A phenylalanine on a helix of the target, a 4-vinyl reductase 4VR domain-containing protein, lay in the binding site alongside other aromatic residues, serines and a polar stretch of strand. A 70-residue minibinder directed at this site was mutated, and each candidate was compared with the incumbent, the best design up to that point. All structures and changes in binding came from computation, and none was measured.

Target sequence: MVFEKELKDLMKKGSSGKVSIKTYRMVTHGLQEISVGYSSALYFAGKKIAKNILADQIKGNDLKSIIKSLNSFFKKEGLGTLSIKEMTEKTATIILKNSASSSGMTPVGKPVCFFESGLMSGVLEVKTKKKVIVNEVLCGGLGDKIDEFLVKFE

Starting binder: NMTPKEEAKDKFKWVASQQAGVDLTEEQLAALLEIAAENNADEVVVFFADRLAEGKTVDEAIELAKQKFQ

Here is the predicted structure of the unmutated complex.
């Protein structure tokens, strides 16, 4: 990763620097305006960053503790609040409230929270040692009030 | 560490799951990986995703990718 040292150093500093939701969405929605297919770039960028950088700071050895730790990061960074709606042997449904990418947005006929999906996927793969796919199934981009993600463990 | 082929495989699988709600067959995945091996893999992934977003089936999107990249 070209940015690995930069991002690792940034995570250590504990900086309180902030950007507005407007600016964040210019980046995350703007990439998807290039084409719908650039949703995959957001997802795999989030997954790669999570696997190489973020997961080192996430604690826990079961889904509940992992999501609790990831939620602390999400809240600190203003990405929203994570919780678990339900779990089965091979799947989980995770809720994101007040999503930085989608909360209060005008619906656009599709989900938009693909960076967040990628972050969840990458952390969960590292912590569970399983292949993980995260699909967003409810989203402000679809007109929903909260965001829901279906997690599949393989 | 994942190889470029393994990364492309994960990308095609995720795109099919997110955009079309389907799992790729071994034959469909092999066809996509063959196209990606001879081209810029990320361009093929984006093209495939765009075709599914337009409502094409997986098989239609693969055929269009063959036409575009081969």
């Amino acid at each position: 990763m070209v940015f690995e040292k930069e991002l690792k150093d940034l995570m250590k500093k504990g900086s309180s620097g902030k950007v507005s939701i407007k600016t964040y969405r210019m980046v995350t929605h703007g990439l998807q305006e290039i084409s719908v297919g650039y949703s995959s770039a957001l997802y795999f960028a989030g997954k790669k960053i999570a696997k190489n950088i973020l997961a080192d700071q996430i604690k826990g050895n079961d889904l509940k503790s992992i999501i609790k730790s990831l939620n602390s990061f999400f809240k600190k960074e203003g990405l929203g609040t994570l919780s678990i709606k339900e779990m089965t042997e091979k799947t989980a449904t995770i809720i994101l409230k007040n999503s930085a990418s989608s909360s209060g947005m005008t619906p656009v006929g599709k989900p938009v929270c693909f960076f967040e999906s990628g972050l969840m996927s990458g952390v969960l793969e590292v912590k569970t040692k399983k292949k993980v796919i995260v699909n967003e199934v409810l989203c402000g981009g679809l007109g929903d009030k909260i965001d829901e993600f279906l997690v599949k463990f393989e | 560490n994942m190889t470029p082929k393994e990364e492309a495989k994960d990308k095609f699988k995720w795109v099919a799951s997110q955009q079309a709600g389907v799992d790729l067959t071994e034959e469909q995945l092999a066809a996509l990986l063959e196209i990606a091996a001879e081209n810029n893999a990320d361009e093929v992934v984006v093209f495939f995703a765009d075709r599914l977003a337009e409502g094409k089936t997986v098989d239609e999107a693969i055929e269009l990718a063959k036409q575009k990249f081969q």

The starting binder met the target through two helices. Helix 1 presented D10, K11, W14, S17, Q18 and Q19, with W14 lying among target S39, S40, Y43, F44 and F114. Helix 3 set V46, D50 and A53 against target residues S35 to Y38.

The first candidate carried D10→E and S17→A, and its predicted engagement with the target faded sharply. Binder D10 had formed a salt bridge with target K131. The longer glutamate instead paired with target K47 and rested against F44, though near the like charge of E125. Alanine, lacking a hydroxyl, gave up the hydrogen bond from binder S17 to target N135.

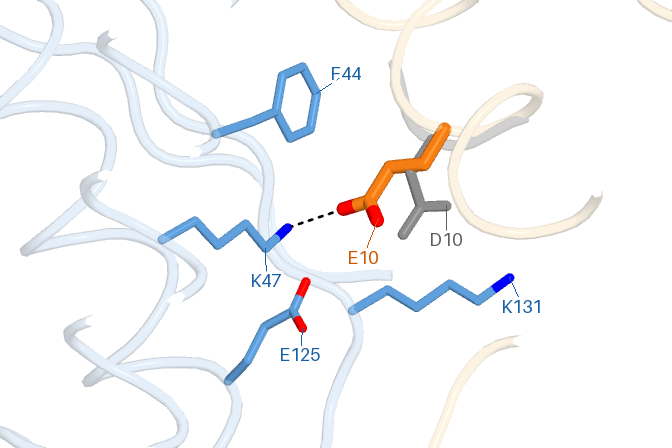
D10→E, with the old side chain in gray, the new one in orange and target F44, K47, E125 and K131 in blue. Dashes in these pictures mark polar contacts in a single prediction; only those that persist from model to model count as bonds in the text.

The Q18→L, A53→K candidate was predicted to bind far less avidly than the incumbent. It could not be placed reliably on the target. Leucine cannot make the hydrogen bond that binder Q18 gave to the target E136 backbone, and lysine brought a charge to where A53 had met target V36. Either could have been responsible.

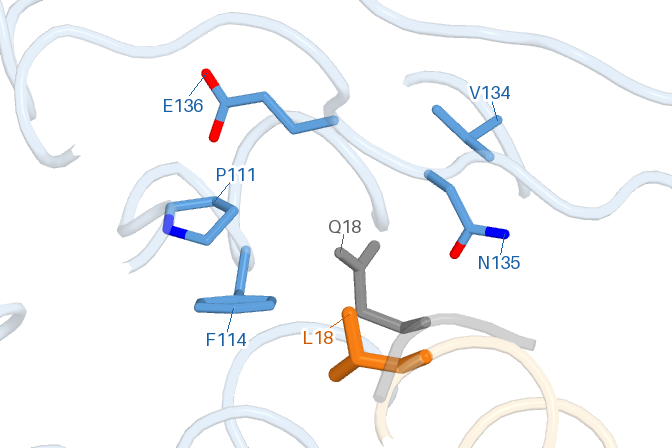
Q18→L with target F114, N135 and E136.

Carrying W14→F, the binder was predicted to bind much worse. Phenylalanine retained the target's aromatic residues and S40, but lost S39 and, having no ring NH, the hydrogen bond to the V134 backbone. Binder Q18 and Q19 also lost their bonds to target E136 and S39, suggesting that the indole helped position its neighbors.

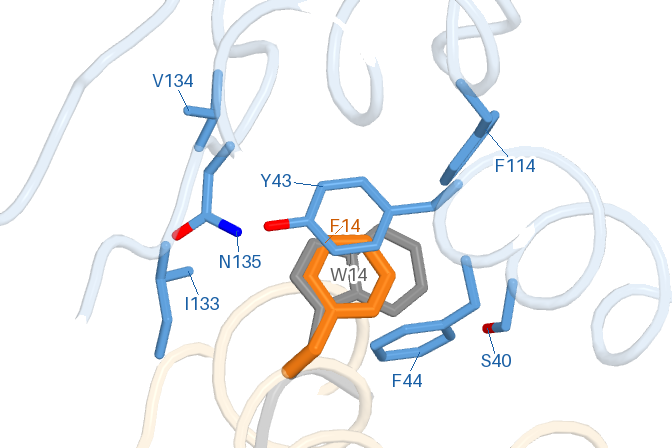
W14→F with target Y43, F44, F114 and V134.

For Q18→N, the prediction was worse binding. The shorter amide only grazed target F114 and N135 and no longer bonded to the E136 backbone, so reach appeared to matter. Binder Q19 also lost its bond to target S39, and D10 switched from target K131 to K47.

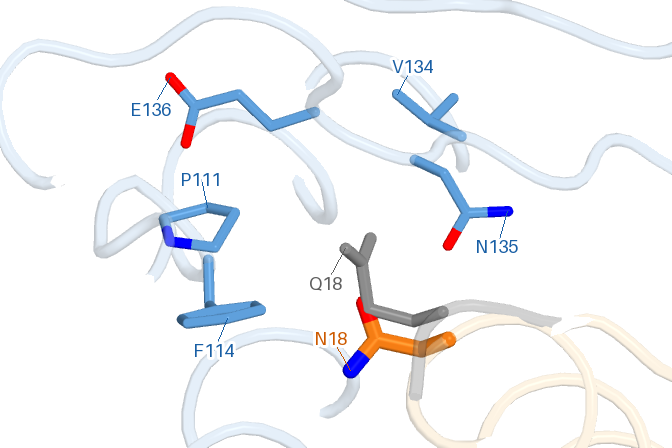
Q18→N with target F114, N135 and E136.

Between the incumbent and the D10→R, V45→K candidate, the better predicted binder was the incumbent, by a wide margin. No dependable complex emerged. Arginine reversed a charge that had paired with target K131, while lysine replaced a helix 3 valine at the fringe of target S40. Repulsion from the target's lysines was plausible but was not isolated.

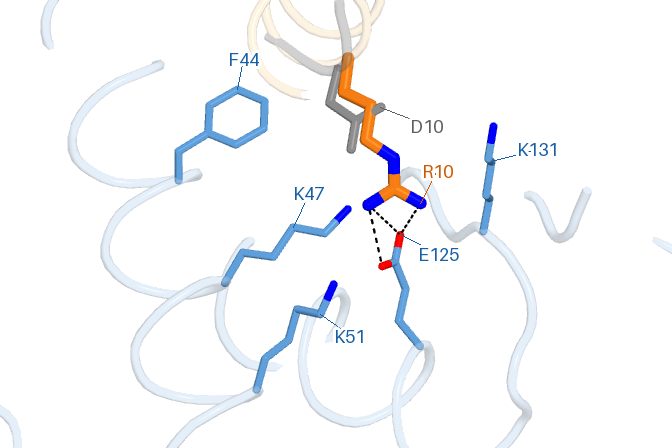
D10→R with target K47, K51, E125 and K131.

With D10→E and V46→I, predicted engagement intensified. Binder E10 again traded target K131 for K47 and F44, with E125 nearby. I46 covered target G37 and Y38 as valine had, perhaps more snugly with its extra carbon. Neither mutation could be credited alone, although the result pointed toward S17→A as the liability in the first candidate. This design became the incumbent, and both mutations were carried forward.

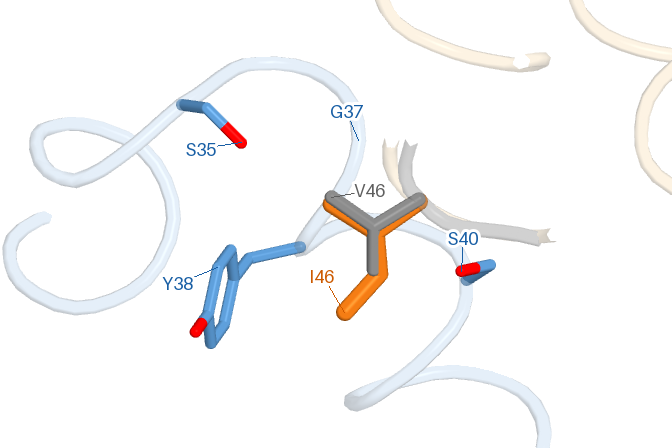
V46→I with target G37 and Y38.

A candidate combining W14→N with the reversion I46→V was expected to bind far less avidly than the incumbent. Its position on the target was uncertain. Valine at binder position 46 had been compatible with the starting complex, so the likelier cause was that a small amide could not cover the target's aromatic surface.

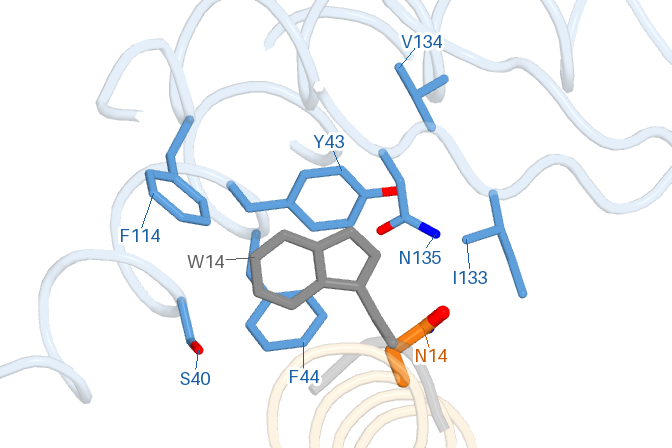
W14→N with target Y43, F44, F114 and V134.

Carrying W14→R and I46→V, the binder was also predicted to bind much worse, and again had no well-defined placement. Arginine offered length and hydrogen-bond donors, but a flexible, charged side chain was probably a poor substitute for an indole against target Y43, F44 and F114.

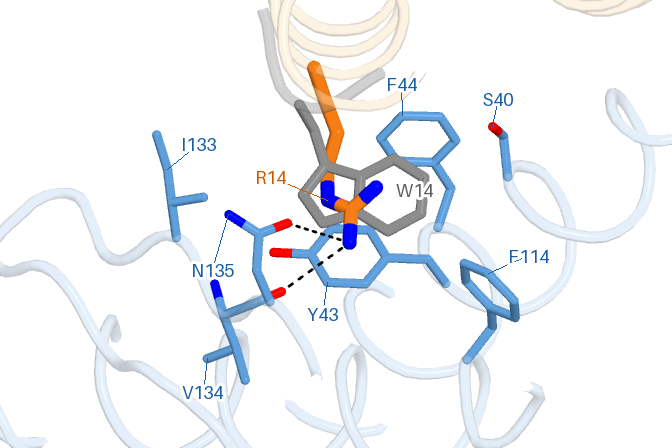
W14→R with target Y43, F44, F114 and V134.

The computed verdict on A53→E was weaker binding. Glutamate kept alanine's contact with target V36, while binder Q19 lost its hydrogen bond to target S39. A larger, charged group may have fitted poorly beside the nonpolar valine.

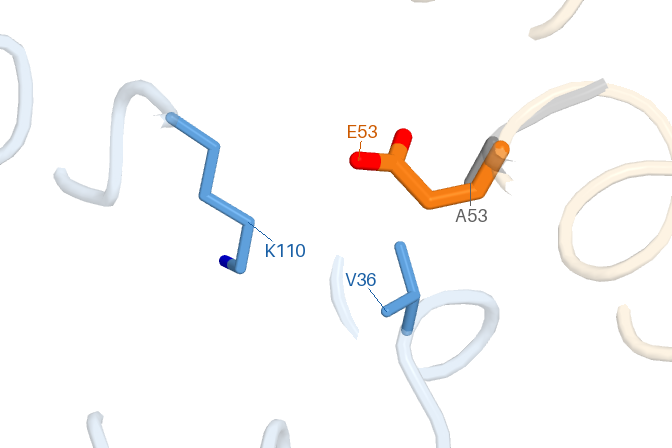
A53→E with target V36 and K110.

Of the incumbent and the V15→R, D50→E candidate, neither was clearly the better predicted binder. Arginine formed hydrogen bonds to target S39 and S40, where valine had only brushed S40. Glutamate kept the bond to target S35 but lost those to the V36 and G37 backbone, and binder Q18 and Q19 lost bonds to target N135 and S39. Gains and losses may have canceled, and the incumbent was retained.

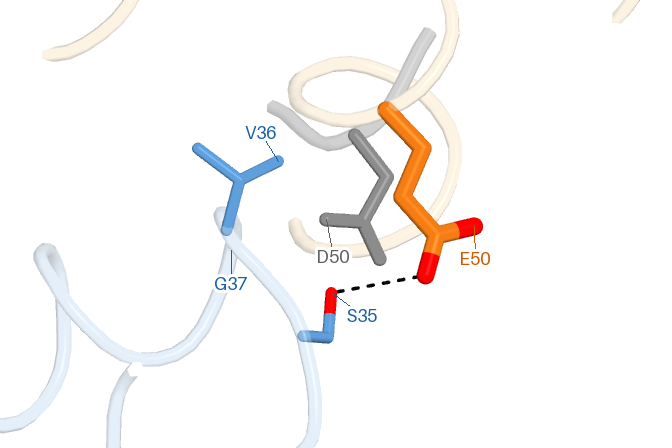
D50→E with target S35, V36 and G37.

The K11→M, W14→Y candidate's modelled engagement fell steeply. Methionine lay against target F44 as lysine had, but tyrosine lost target S39, F114 and the V134 backbone bond. Binder E10 also left target F44, and Q19 released S39. Given the phenylalanine result, the smaller ring was the more probable cause.

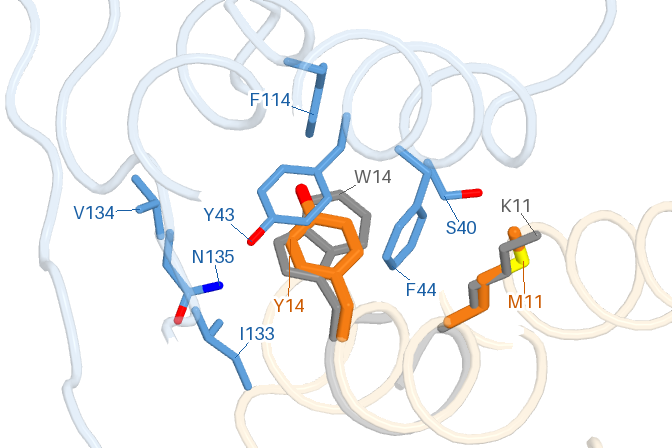
W14→Y and K11→M with target Y43, F44, F114 and V134.

The K11→F, A53→I candidate was expected to bind much less avidly than the incumbent. No trustworthy arrangement with the target was found. Both mutations added nonpolar bulk at existing contacts, with target F44 and V36 respectively, and either might have crowded the interface.

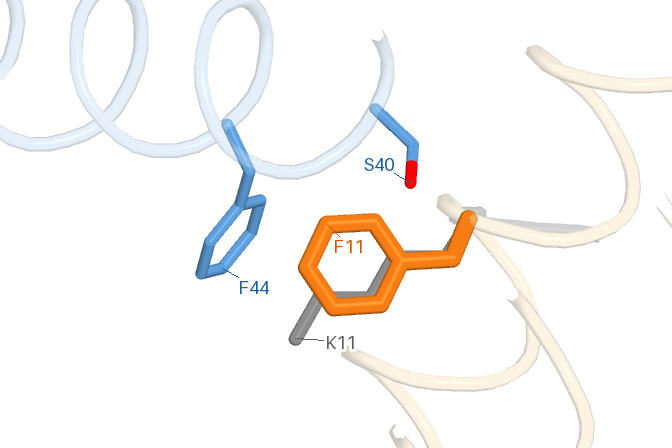
K11→F with target S40 and F44.

Carrying V15→I, the binder was predicted to bind far worse. Isoleucine made fuller contact with target S40, but binder Q18 and Q19 lost their bonds to target N135 and S39. The same bonds had disappeared at no net cost in the R15 candidate, so one possibility was that isoleucine crowded the serines without supplying hydrogen bonds in return.

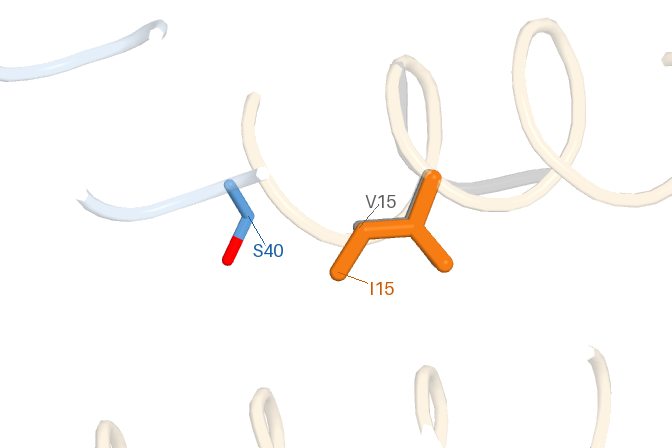
V15→I with target S40.

For Q19→P, the prediction was much poorer binding. Proline dropped the hydrogen bond to target S39 and made no lasting contact, and binder Q18 lost its hold on target F114, N135 and E136. Lacking a backbone NH, proline probably distorted this part of helix 1.

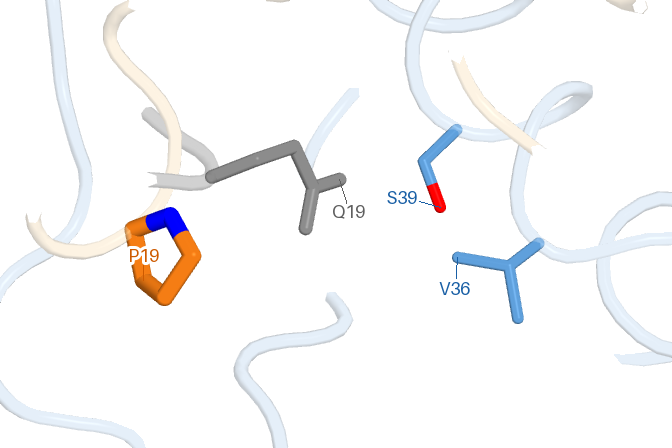
Q19→P with target V36 and S39.

Between the incumbent and the K11→P candidate, the computation strongly favored the incumbent. Proline still touched target F44, so the contacts did not explain the loss. Disruption of helix 1, about a turn before binder W14, was a plausible cause.

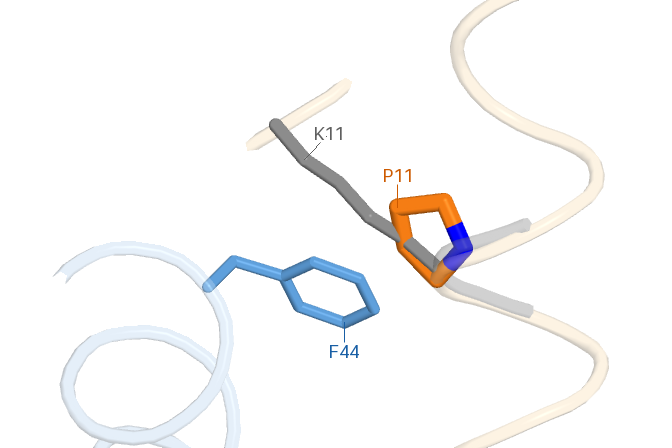
K11→P with target F44.

With A49→G, predicted engagement with the target strengthened. Both residues at this helix 3 position only skimmed target G37, and the contacts offered no explanation. Removing the methyl group may have let the helix settle closer. The mutation was retained in the new incumbent.

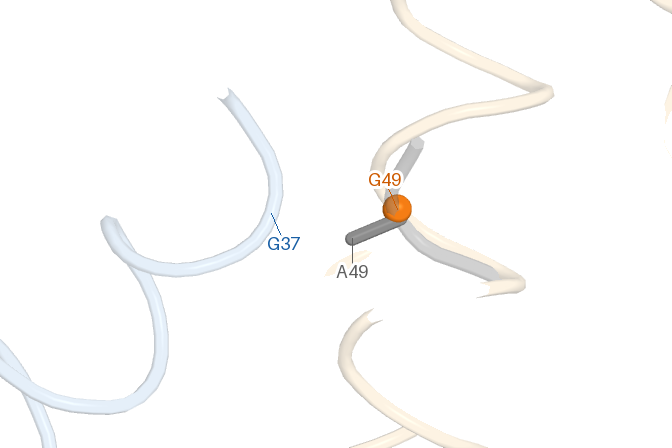
A49→G with target G37.

The Q19→W candidate was predicted to bind more avidly than the incumbent. Tryptophan preserved the hydrogen bond to target S39 and spread across V36, S39, K110, P111 and F114, while binder S17 gained a bond to target K152. The indole apparently kept glutamine's polar role while covering a largely nonpolar patch, and the mutation was kept.

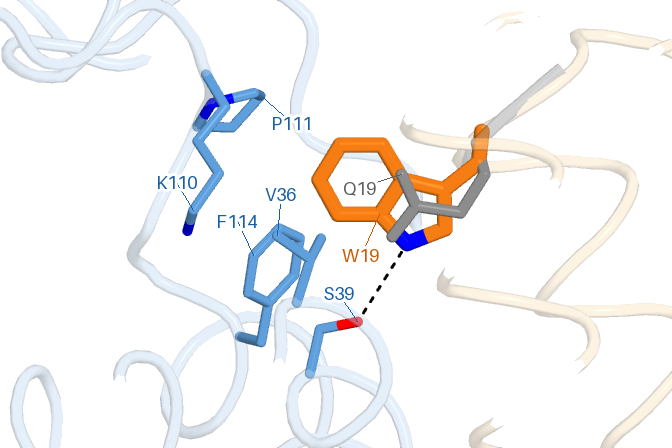
Q19→W with target V36, S39, K110, P111 and F114.

This last candidate was the best overall. It carried D10→E, Q19→W, V46→I and A49→G, had a confidently modelled interface, and was predicted to bind far better than the starting design.

Final binder: NMTPKEEAKEKFKWVASQWAGVDLTEEQLAALLEIAAENNADEVVIFFGDRLAEGKTVDEAIELAKQKFQ

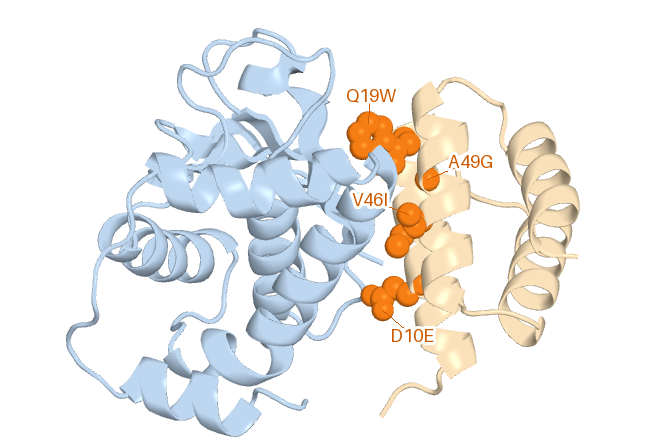
The final complex, with the target in pale blue, the binder in pale orange and side chains that differ from the start as orange spheres.

Overall, the predictions favored two binder tryptophans that combined broad contact with a hydrogen bond. W14 covered target Y43, F44 and F114 and bonded to the V134 backbone, while W19 covered V36, P111 and F114 and bonded to S39. Between them, the preferred binder residues were a serine at position 17 for target N135 and K152, and a full-length glutamine at 18 for the E136 backbone. The best design also had an acid at 10 near target K47 and a lysine at 11 against F44. On helix 3, it used isoleucine at 46 against target G37 and Y38, aspartate at 50 for S35 and the adjoining backbone, and small residues at 49 and 53.

The predictions disfavored replacing W14, shortening Q18, placing proline at 11 or 19, and introducing isoleucine at 15 or glutamate at 53. A positive charge at 10, loss of the hydroxyl at 17 and other bulky residues at 11 or 53 also looked unfavorable, although these appeared only alongside other mutations.